# Reshaping a nanobody against a sensor histidine kinase

The surface this nanobody covered was mostly helical, with a hydrophobic patch of valine, leucine, methionine and isoleucine, an acidic border, and a stretch of small serines and glycines alongside. It belonged to a multi-sensor hybrid histidine kinase from Pseudomonadota, and the sequence used may be just one domain of that protein. Every structure and binding outcome here was computed, not measured in an experiment.

Target sequence: MSDADLNLLPLIDDEVIVELRDVMEDGFAELINIFLQDLPVQIEQLQGAIAQGNADDLYRVAHKLKSGCGSIGAPRLTELVRRLEQAGRQKTLEGAVELLRQAETVAGETVAGLQAQLN

Starting nanobody: EVQLVESGGGLVQPGGSLRLSCAASGGESDDAIIGWFRQAPGKEREFVAAILDFSGLTAYADSVKGRFTISADNSKNTAYLQMNSLKPEDTAVYYCAKIGYGSPIDWGQGTLVTVSS

Here is the predicted structure of the unmutated complex.
């Protein structure tokens, strides 16, 4: 999927959010807040793995983060993290710095979108 | 579709402990949020606890924080709810659910927990 195709994915999947809110009631806000607290820690771990050339750590951290992003309804961030996971799995780190920069930008937008769901 | 079977319910005195299990079978093993919910007689179903599969991050209802612990064993397709310091107000049928992106929510049949002296 190209960079242009990435922008066709929404930042927030409204259908996932509606389902989570309906099912989790009071627990919805706690789930979102915990994800938001964890996200910057995971982004920092991706950065460290790329900086050290540690493809196995890049794969491991990206794999976990991809799953969480998908489950919370953040498809655009999910796709970027999937590409980072693939870079780690294939040990092809040449483009990983730019992928991370894109992921950091989309993560900021995703944070704002998820925070708006709490109001 | 996923089939969920809760077990571990029973009668326990206040202050006691129980461990509930939620065994999943069938369907795809995808990333999901696994949750526990409960419904007391005459009341609406309420959220108890959830675990995010990717990092093991957990969320709890305020009424159970510090007393209940959710965990998962992916090798057994099983989630657990350790319930400590049980109170009569914890009496309910407990349900587990698997909440996945793009999938209908699957509910178990429930397991009864009665906390009574």
């Amino acid at each position: 999927m190209s960079d242009a195709d990435l922008n066709l994915l929404p930042l927030i999947d409204d259908e996932v959010i509606v389902e989570l809110r309906d099912v989790m009631e009071d627990g919805f806000a706690e789930l979102i807040n915990i994800f938001l607290q964890d996200l910057p820690v995971q982004i920092e771990q991706l950065q460290g793995a790329i900086a050290q050339g540690n493809a196995d750590d890049l794969y491991r951290v990206a794999h976990k983060l991809k799953s969480g992003c998908g489950s919370i309804g953040a498809p655009r961030l999910t796709e970027l993290v999937r590409r980072l996971e693939q870079a780690g799995r294939q040990k092809t780190l040449e483009g990983a710095v730019e992928l991370l920069r894109q992921a950091e930008t989309v993560a900021g937008e995703t944070v704002a979108g998820l925070q708006a769901q709490l109001n | 579709e996923v089939q969920l079977v809760e077990s571990g319910g029973g009668l326990v005195q206040p202050g006691g402990s129980l461990r509930l299990s939620c065994a999943a079978s069938g369907g795809e093993s995808d990333d999901a949020i696994i949750g526990w919910f409960r419904q007391a007689p005459g009341k609406e179903r309420e959220f108890v606890a959830a675990i995010l599969d990717f990092s093991g991050l957990t969320a709890y209802a305020d009424s159970v924080k510090g007393r209940f612990t959710i965990s998962a064993d992916n090798s057994k397709n099983t989630a657990y709810l350790q319930m400590n310091s049980l109170k009569p107000e914890d009496t309910a049928v407990y349900y587990c659910a698997k909440i996945g992106y793009g999938s209908p929510i699957d509910w178990g049949q429930g397991t009864l927990v009665t906390v009574s002296s």

Numbering runs sequentially along each chain, without an antibody numbering scheme. At the start, the nanobody's CDR1 loop sat by target Ser67 and Ser71, CDR2 spanned target Leu31, Ile34 and Lys64, and CDR3 lay along target Val16 to Val23. Framework residues Phe37 and Phe47 covered target Val23 and Met24.

All swaps were in the nanobody. Each variant was built on and compared with the best design so far, called the parent.

## The CDR3 edge and the CDR2 face

The first swap was Tyr101→Asp in CDR3, where the tyrosine had hydrogen-bonded to target Asp13 and rested against Val16. The modelled interface improved, and this variant became the parent. Asp101 itself sat near the like charge of target Glu19, so the benefit probably came from the loop resettling. Binder Ile99 gained hydrophobic contact with target Leu20 and Met24, and the backbone of binder Gly100 bonded to target Glu19.

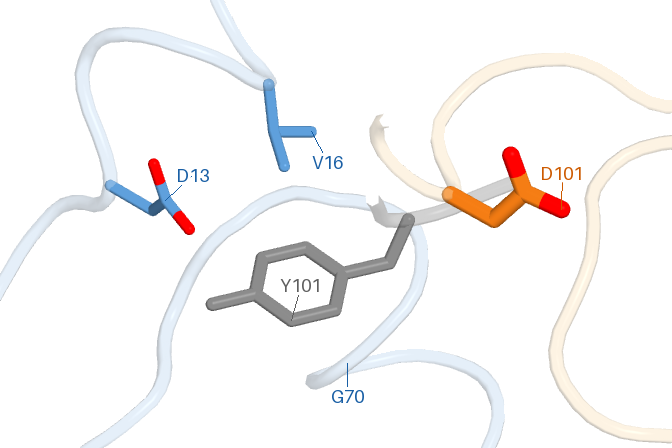
Tyr101→Asp near target Asp13, Val16 and Gly70, with the old side chain gray, the new one orange and target residues blue. Dashes in these pictures mark polar contacts in a single prediction; the text counts only contacts that most of the models share.

Phe54→Tyr, Leu57→Ala and Thr58→Ser came together in CDR2. The phenylalanine had touched target Lys64 and the leucine Ile34 and Asp38, while the threonine only grazed the target. The set was predicted to be tolerated, with no clear gain, and the parent stayed. Tyr54 added target Gln42 and Gly68, whereas Ala57 kept only Ile34, so gains and losses may have cancelled.

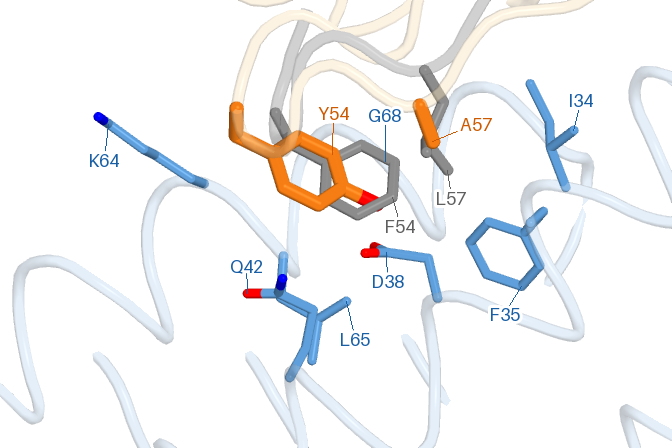
Phe54→Tyr and Leu57→Ala with target Ile34, Asp38, Gln42 and Lys64.

Phe54→Tyr and Thr58→Ser returned alongside Asp31→Pro and Ile105→Thr. In CDR1, Asp31 had hydrogen-bonded to target Ser67 and Ser71; in CDR3, Ile105 had brushed target Glu19 and Val23. Predicted affinity rose, and all four swaps were carried forward. Tyr54 again reached target Gln42, while Pro31 and Thr105 made little or no contact. Proline may have stiffened CDR1, whose Ala32 now met target Ser67, but no swap could be credited individually.

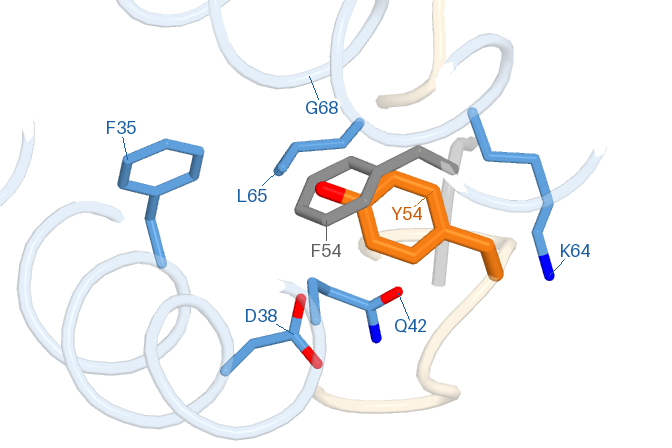
Phe54→Tyr among target Phe35, Asp38, Gln42 and Lys64.

## CDR1 beside target Ser67

Ala32→Val enlarged the small side chain resting on target Ser67. Predicted binding was weaker, and alanine stayed. Valine touched both Ser67 and Gly68 of the target, but binder Ile99 lost its backbone bond to target Ser71 and binder Pro104 left target Val23. A branched side chain against this helix may have nudged CDR3 out of place.

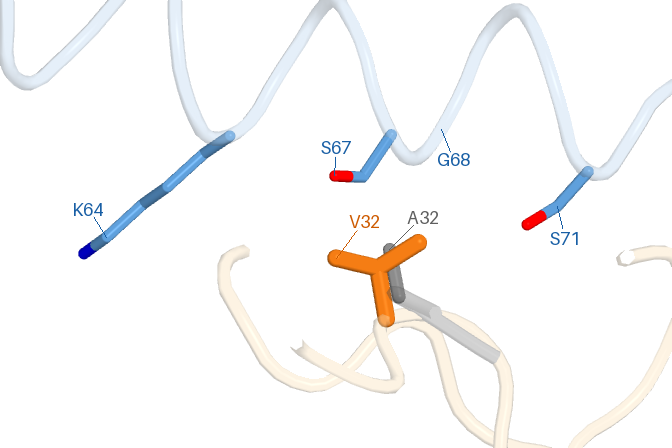
Ala32→Val beside target Lys64, Ser67, Gly68 and Ser71.

Asp30→Glu lengthened a residue that had made a backbone hydrogen bond with target Ser67. The modelled interface deteriorated, so the swap was dropped. Glutamate kept both the bond and the charge, although binder Ser55 lost touch with target Asp38. These contacts offered little explanation.

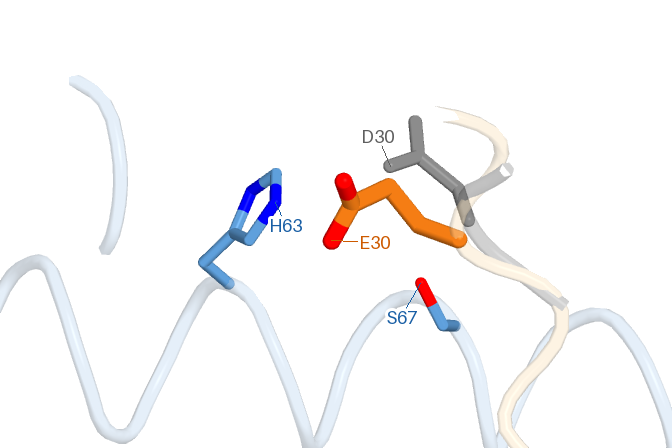
Asp30→Glu near target His63 and Ser67.

## The helix carrying target Leu31 and Ile34

Asp30→Thr, at the same Ser67 contact, was combined with Leu57→Tyr and Ala59→His. Leu57 had lain across target Ile34, Gln37 and Asp38, and Ala59 against target Glu30 and Leu31. This variant was expected to be a much weaker binder and was set aside. Both new rings hydrogen-bonded to target Glu30, and His59 also bonded to Asp26 and Gly27, but the nanobody shifted and Thr30 lost steady contact. The added bulk plausibly forced a poorer seating, despite the new bonds.

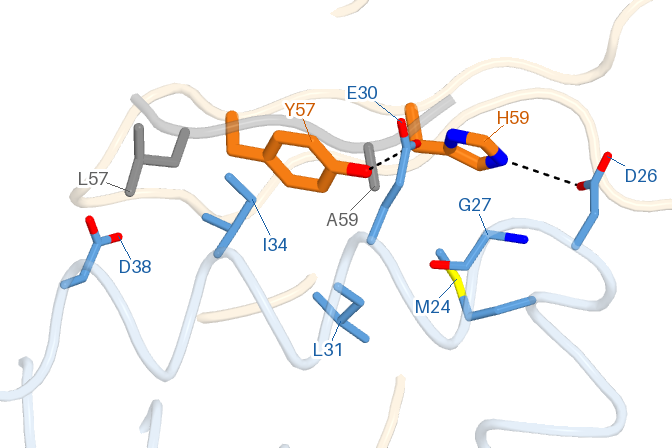
Ala59→His and Leu57→Tyr with target Asp26, Gly27, Glu30 and Ile34.

Another variant joined Leu57→Val, on that same helix, with Ser58→Tyr and Ile99→Val. Ser58 had skimmed target Glu30 and Ile34, and Ile99 had made the backbone bond to target Ser71. Predicted affinity fell sharply, leaving the parent in place. Val57 lost target Gln37, Tyr58 found nothing substantial to touch, and Val99 exchanged the Ser71 bond for contact with target Val23. Binder Ile33 also left target Leu31, suggesting a looser hydrophobic centre.

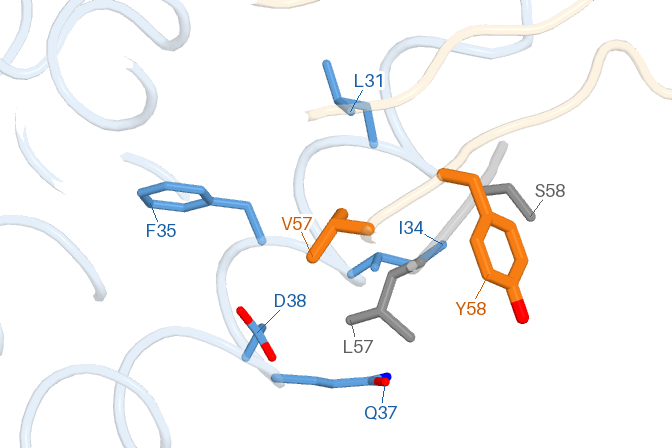
Leu57→Val and Ser58→Tyr near target Leu31, Ile34, Gln37 and Asp38.

Ala32→Ser, Ile33→Gln and Ser55→Asn were made together. Ala32 had touched target Ser67, Ile33 had bridged target Leu31 and Ser71, and Ser55 had met target Asp38. The combination was predicted to be severely damaging and was discarded. No reliable binding arrangement emerged. A polar amide facing leucine was a plausible culprit, though there were no contacts to confirm it.

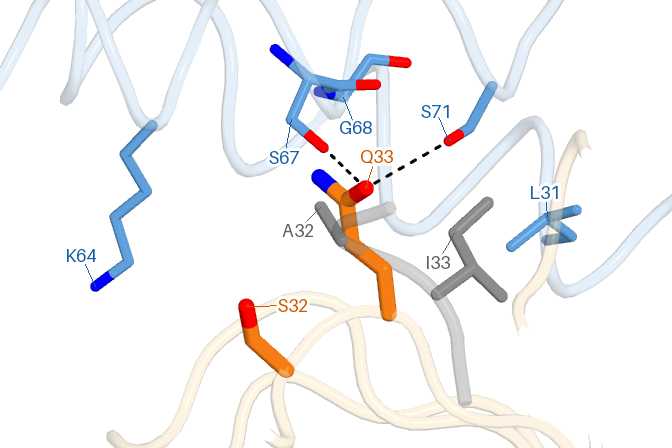
Ile33→Gln and Ala32→Ser near target Leu31, Ser67, Gly68 and Ser71.

Ile33→Val and Leu57→Phe resized the hydrophobic residues over target Leu31 and Ile34 respectively, while Ser103→Thr changed a CDR3 residue at the fringe of target Glu19. Predicted binding was far weaker, and none was kept. Val33 held target Leu31 but no longer reached Ser71, and Phe57 lost target Gln37. Binder Ile99 also lost its Ser71 bond, so staying hydrophobic was apparently not enough to preserve the fit.

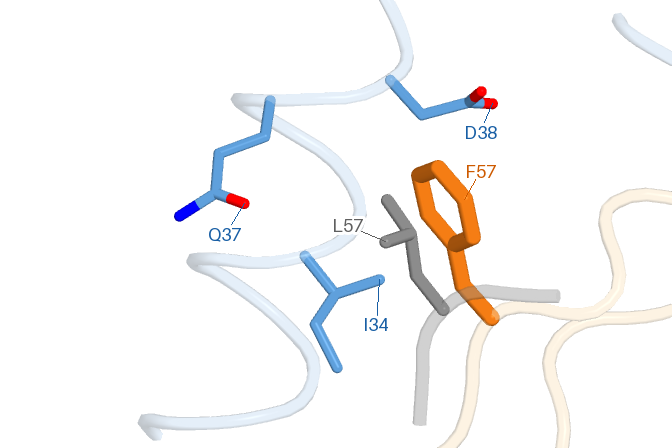
Leu57→Phe against target Ile34, Gln37 and Asp38.

## The loops around target Lys64 to Ser71

Asp30→Gly, Ser58→Leu and Asp101→Trp came next. Asp30 had supplied its backbone bond to target Ser67, Ser58 had been peripheral, and Asp101 had lightly touched target Val16, Gly70 and Ser71. The modelled interface deteriorated badly, and the parent stood. Trp101 settled on target Gly70 and Thr78, but the nanobody moved, Gly30 lost steady contact and Leu58 remained marginal. Accommodating the large ring may have pulled the other loops out of position.

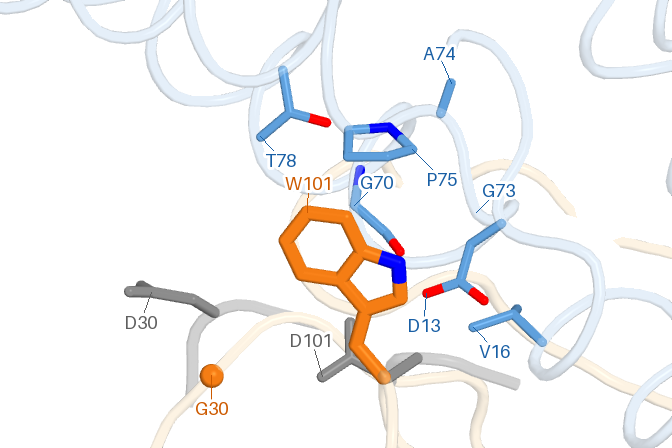
Asp101→Trp and Asp30→Gly, with target Asp13, Val16, Gly70 and Thr78.

Tyr54→Leu replaced the ring on target Gln42 and Lys64, while Ile99→Val and Gly102→Tyr changed residues whose backbones bonded to target Ser71. Predicted affinity fell steeply, and the variant was abandoned. In a shifted complex, Leu54 hardly reached the target, Val99 lay on target Glu19, Leu20 and Val23, and Tyr102 bonded to target Asp13. These contacts seemingly could not replace the aromatic packing and the Ser71 bonds.

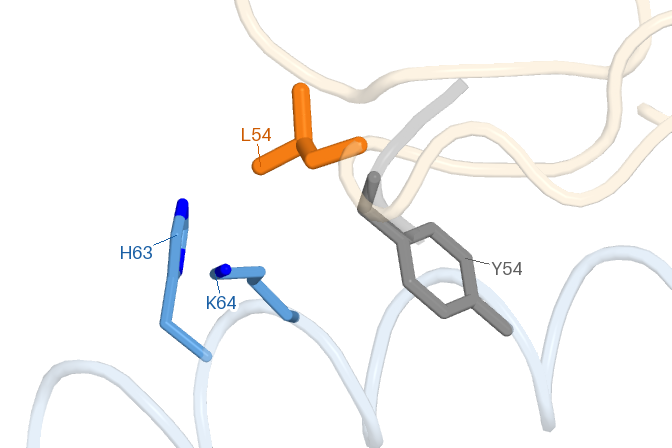
Tyr54→Leu near target His63 and Lys64, with the old binder laid onto the new pose.

One variant carried Pro31→Leu, Leu52→Asn, Ser55→Thr and Ser58→Tyr. Pro31 and Ser58 had been at the margins, while Leu52 and Ser55 had both touched target Asp38. It was expected to be a weaker binder and went no further. The nanobody repositioned, with Asn52 bonding to target Ser67 and Ser71 and Thr55 meeting target Lys64 and Ser67. Binder Tyr54 lost target Gln42, so CDR2 appeared to have traded its seat for a less favorable one.

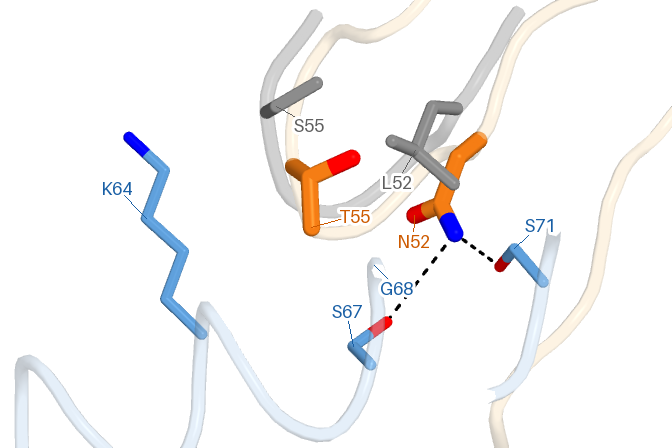
Leu52→Asn and Ser55→Thr near target Lys64, Ser67 and Ser71, with the old binder laid onto the new pose.

Gly102→Asp was tried alone, at the glycine that shared a main-chain hydrogen bond with target Ser71. Predicted affinity was essentially unchanged, and the parent kept glycine. Asp102 made no lasting contact, while binder Tyr54 gained a bond to target Asp38. The glycine's bond therefore seemed dispensable, or at least replaceable.

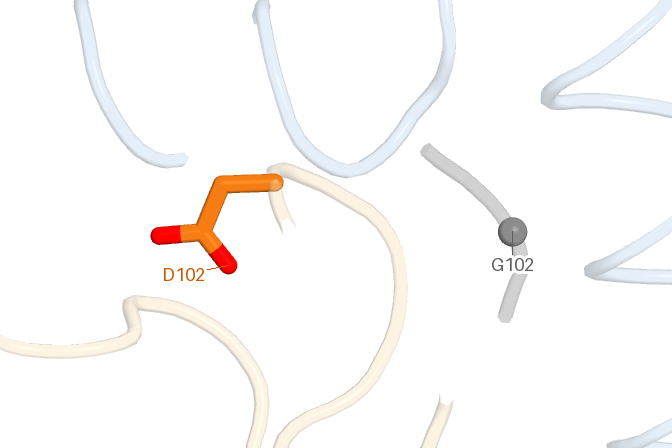
Gly102→Asp, with the old binder laid onto the new pose and no target residue close enough to draw.

## The hydrophobic patch and its acidic rim

Gly102→Asp appeared again with Ile33→Met and Ala59→Asp, which changed the two side chains on target Leu31. The modelled interface deteriorated drastically, and the swaps were rejected. The complex could not be placed with confidence. Since Asp102 had been tolerated alone, suspicion fell on the other two, particularly a carboxylate at 59, where alanine had also touched the negative target Glu30.

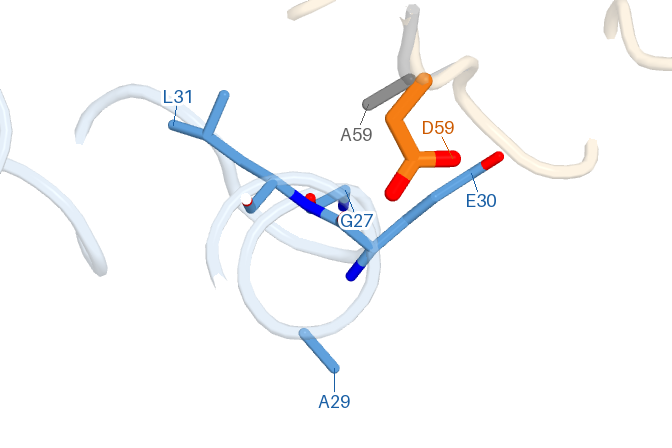
Ala59→Asp near target Gly27, Glu30 and Leu31, with the variant laid onto the earlier design's pose.

Ile33→Gln, Leu57→Gln and Ala59→His altered three nonpolar residues that had covered target Leu31 and Ile34. Predicted binding was much weaker, so the parent remained. Again there was no trustworthy model of the complex. Polar groups are costly to bury against hydrocarbon, which may explain the result, though the swaps could not be separated.

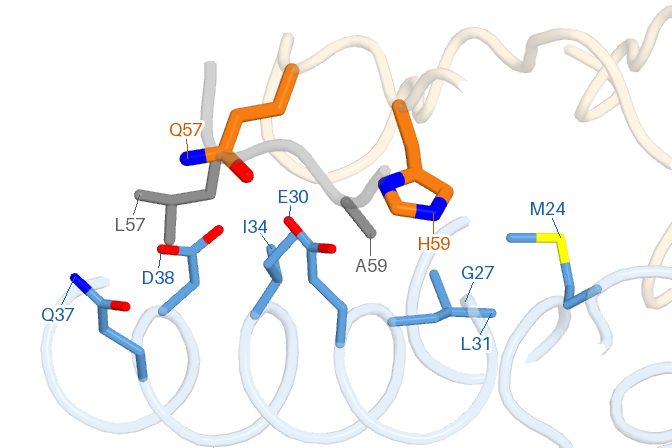
Ala59→His and Leu57→Gln near target Met24, Glu30, Leu31 and Ile34.

Asp30→Asn and Ile99→Tyr changed residues with backbone bonds to target Ser67 and Ser71 respectively, and Asp101→Gln changed a light contact near target Gly70. The trio was predicted to be highly damaging and was not retained. Asn30 kept its bond and Gln101 touched target Gly70, while Tyr99 met target Leu20 but lost Ser71. The ring may have distorted CDR3, although the removal of two negative charges could also have mattered.

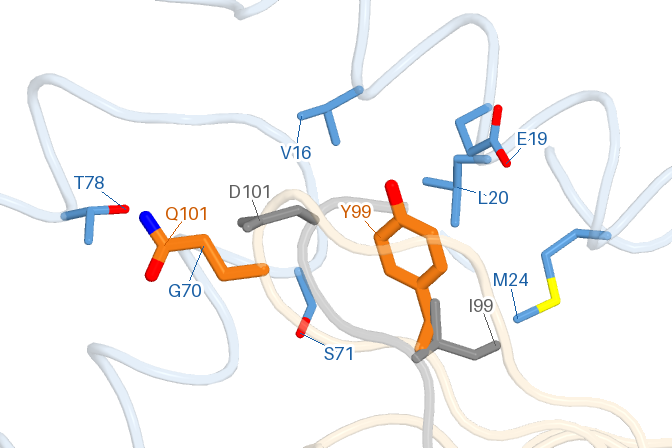
Ile99→Tyr and Asp101→Gln among target Val16, Leu20, Gly70 and Ser71.

Leu57→Ala was paired with Ser103→Gly and Pro104→Arg. The leucine had covered target Ile34, Gln37 and Asp38, the serine had grazed target Glu19, and the proline had rested on target Val23. Predicted affinity rose sharply, and this variant became the parent. Ala57 kept only target Asp38, Gly103 made light contacts, and Arg104 made no steady ones.

The gains appeared in the binder's framework, where Phe37 reached target Met24, and Arg45 formed a salt bridge with target Glu25 and a hydrogen bond to the backbone of Asp22. A more flexible CDR3 and a smaller residue 57 may have let the framework settle closer, and the added positive charge may have suited the acidic rim. None of the three swaps was tested alone.

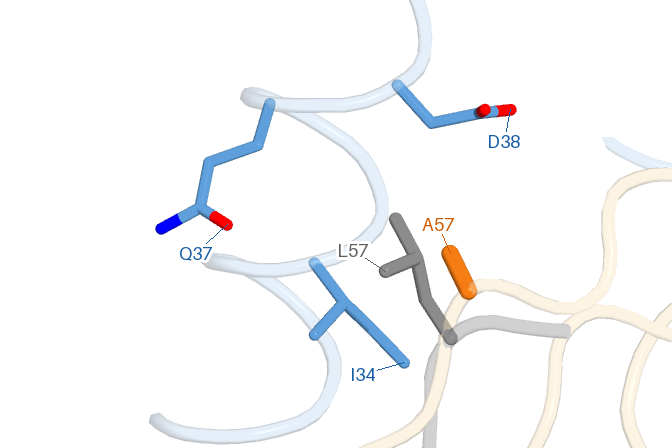
Leu57→Ala beside target Ile34, Gln37 and Asp38.

Ile33→Tyr, Gly100→Gln and Asp101→Tyr all added bulk. Ile33 had touched target Leu31 and Ser71, Gly100 had bonded to that serine through its backbone, and Asp101 had skirted target Gly70 and Ser71. Predicted binding was weaker, and the parent was kept. Tyr33 added target Ile34 and Ile72, Gln100 preserved the bond, and Tyr101 lay on target Gly70 and Thr78. However, binder Phe37 lost target Val23 and binder Arg45 lost target Asp22, suggesting that the larger residues propped the framework away.

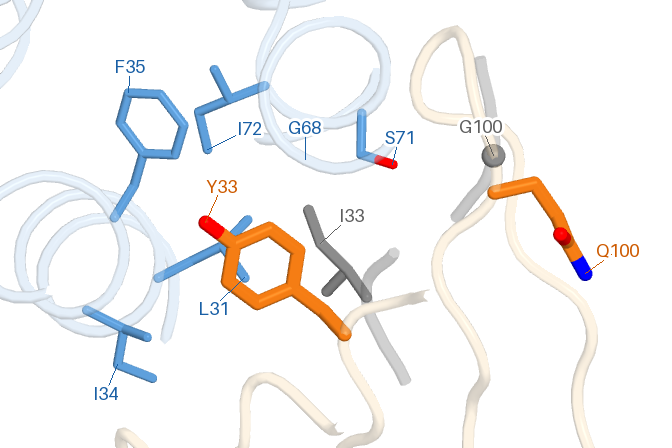
Ile33→Tyr and Gly100→Gln among target Leu31, Ile34, Ser71 and Ile72.

## The whole interface

The best design overall carried Asp31→Pro, Phe54→Tyr, Leu57→Ala, Thr58→Ser, Tyr101→Asp, Ser103→Gly, Pro104→Arg and Ile105→Thr. It was expected to be a much stronger binder than the starting nanobody, and its interface was modelled with confidence.

Final sequence: EVQLVESGGGLVQPGGSLRLSCAASGGESDPAIIGWFRQAPGKEREFVAAILDYSGASAYADSVKGRFTISADNSKNTAYLQMNSLKPEDTAVYYCAKIGDGGRTDWGQGTLVTVSS

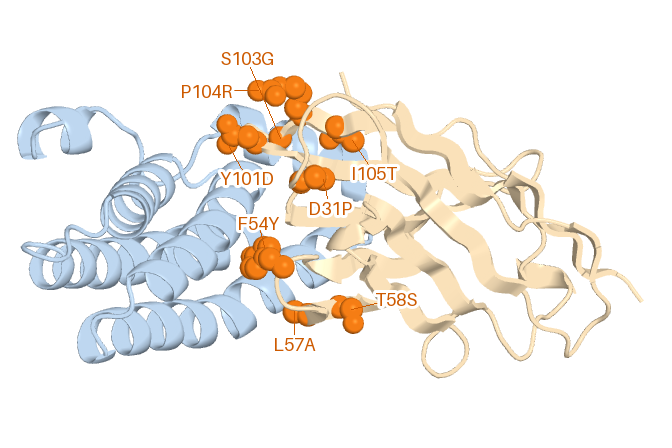
The final complex, with the target pale blue, the binder pale orange and side chains that differ from the start as orange spheres.

The predictions favored hydrophobic cover over target Leu20, Val23, Met24 and Leu31, supplied by binder Phe37, Phe47, Ile99, Trp107 and Ile33. Every variant that replaced either isoleucine fared worse, though always with other swaps present. In CDR2, they favored Leu52 on target Ile34, an aromatic residue at 54 against target Gln42 and Lys64, and small side chains at 57 to 59.

Around that core, the favored design had binder Arg45 pairing with target Glu25, and the CDR3 backbone bonding to target Gly70 and Ser71. The clearest evidence came from single swaps, which favored aspartate over tyrosine at binder position 101, alanine over valine at 32, and aspartate over glutamate at 30. That Asp30 ended up hydrogen-bonded to target His63.

The predictions argued against polar residues over target Leu31, negative charge beside target Glu30, and large rings at binder positions 57 to 59 or 99 to 101. Bulky side chains often made new contacts of their own, but the better modelled designs appeared to be those in which loops and framework could sit on the target together.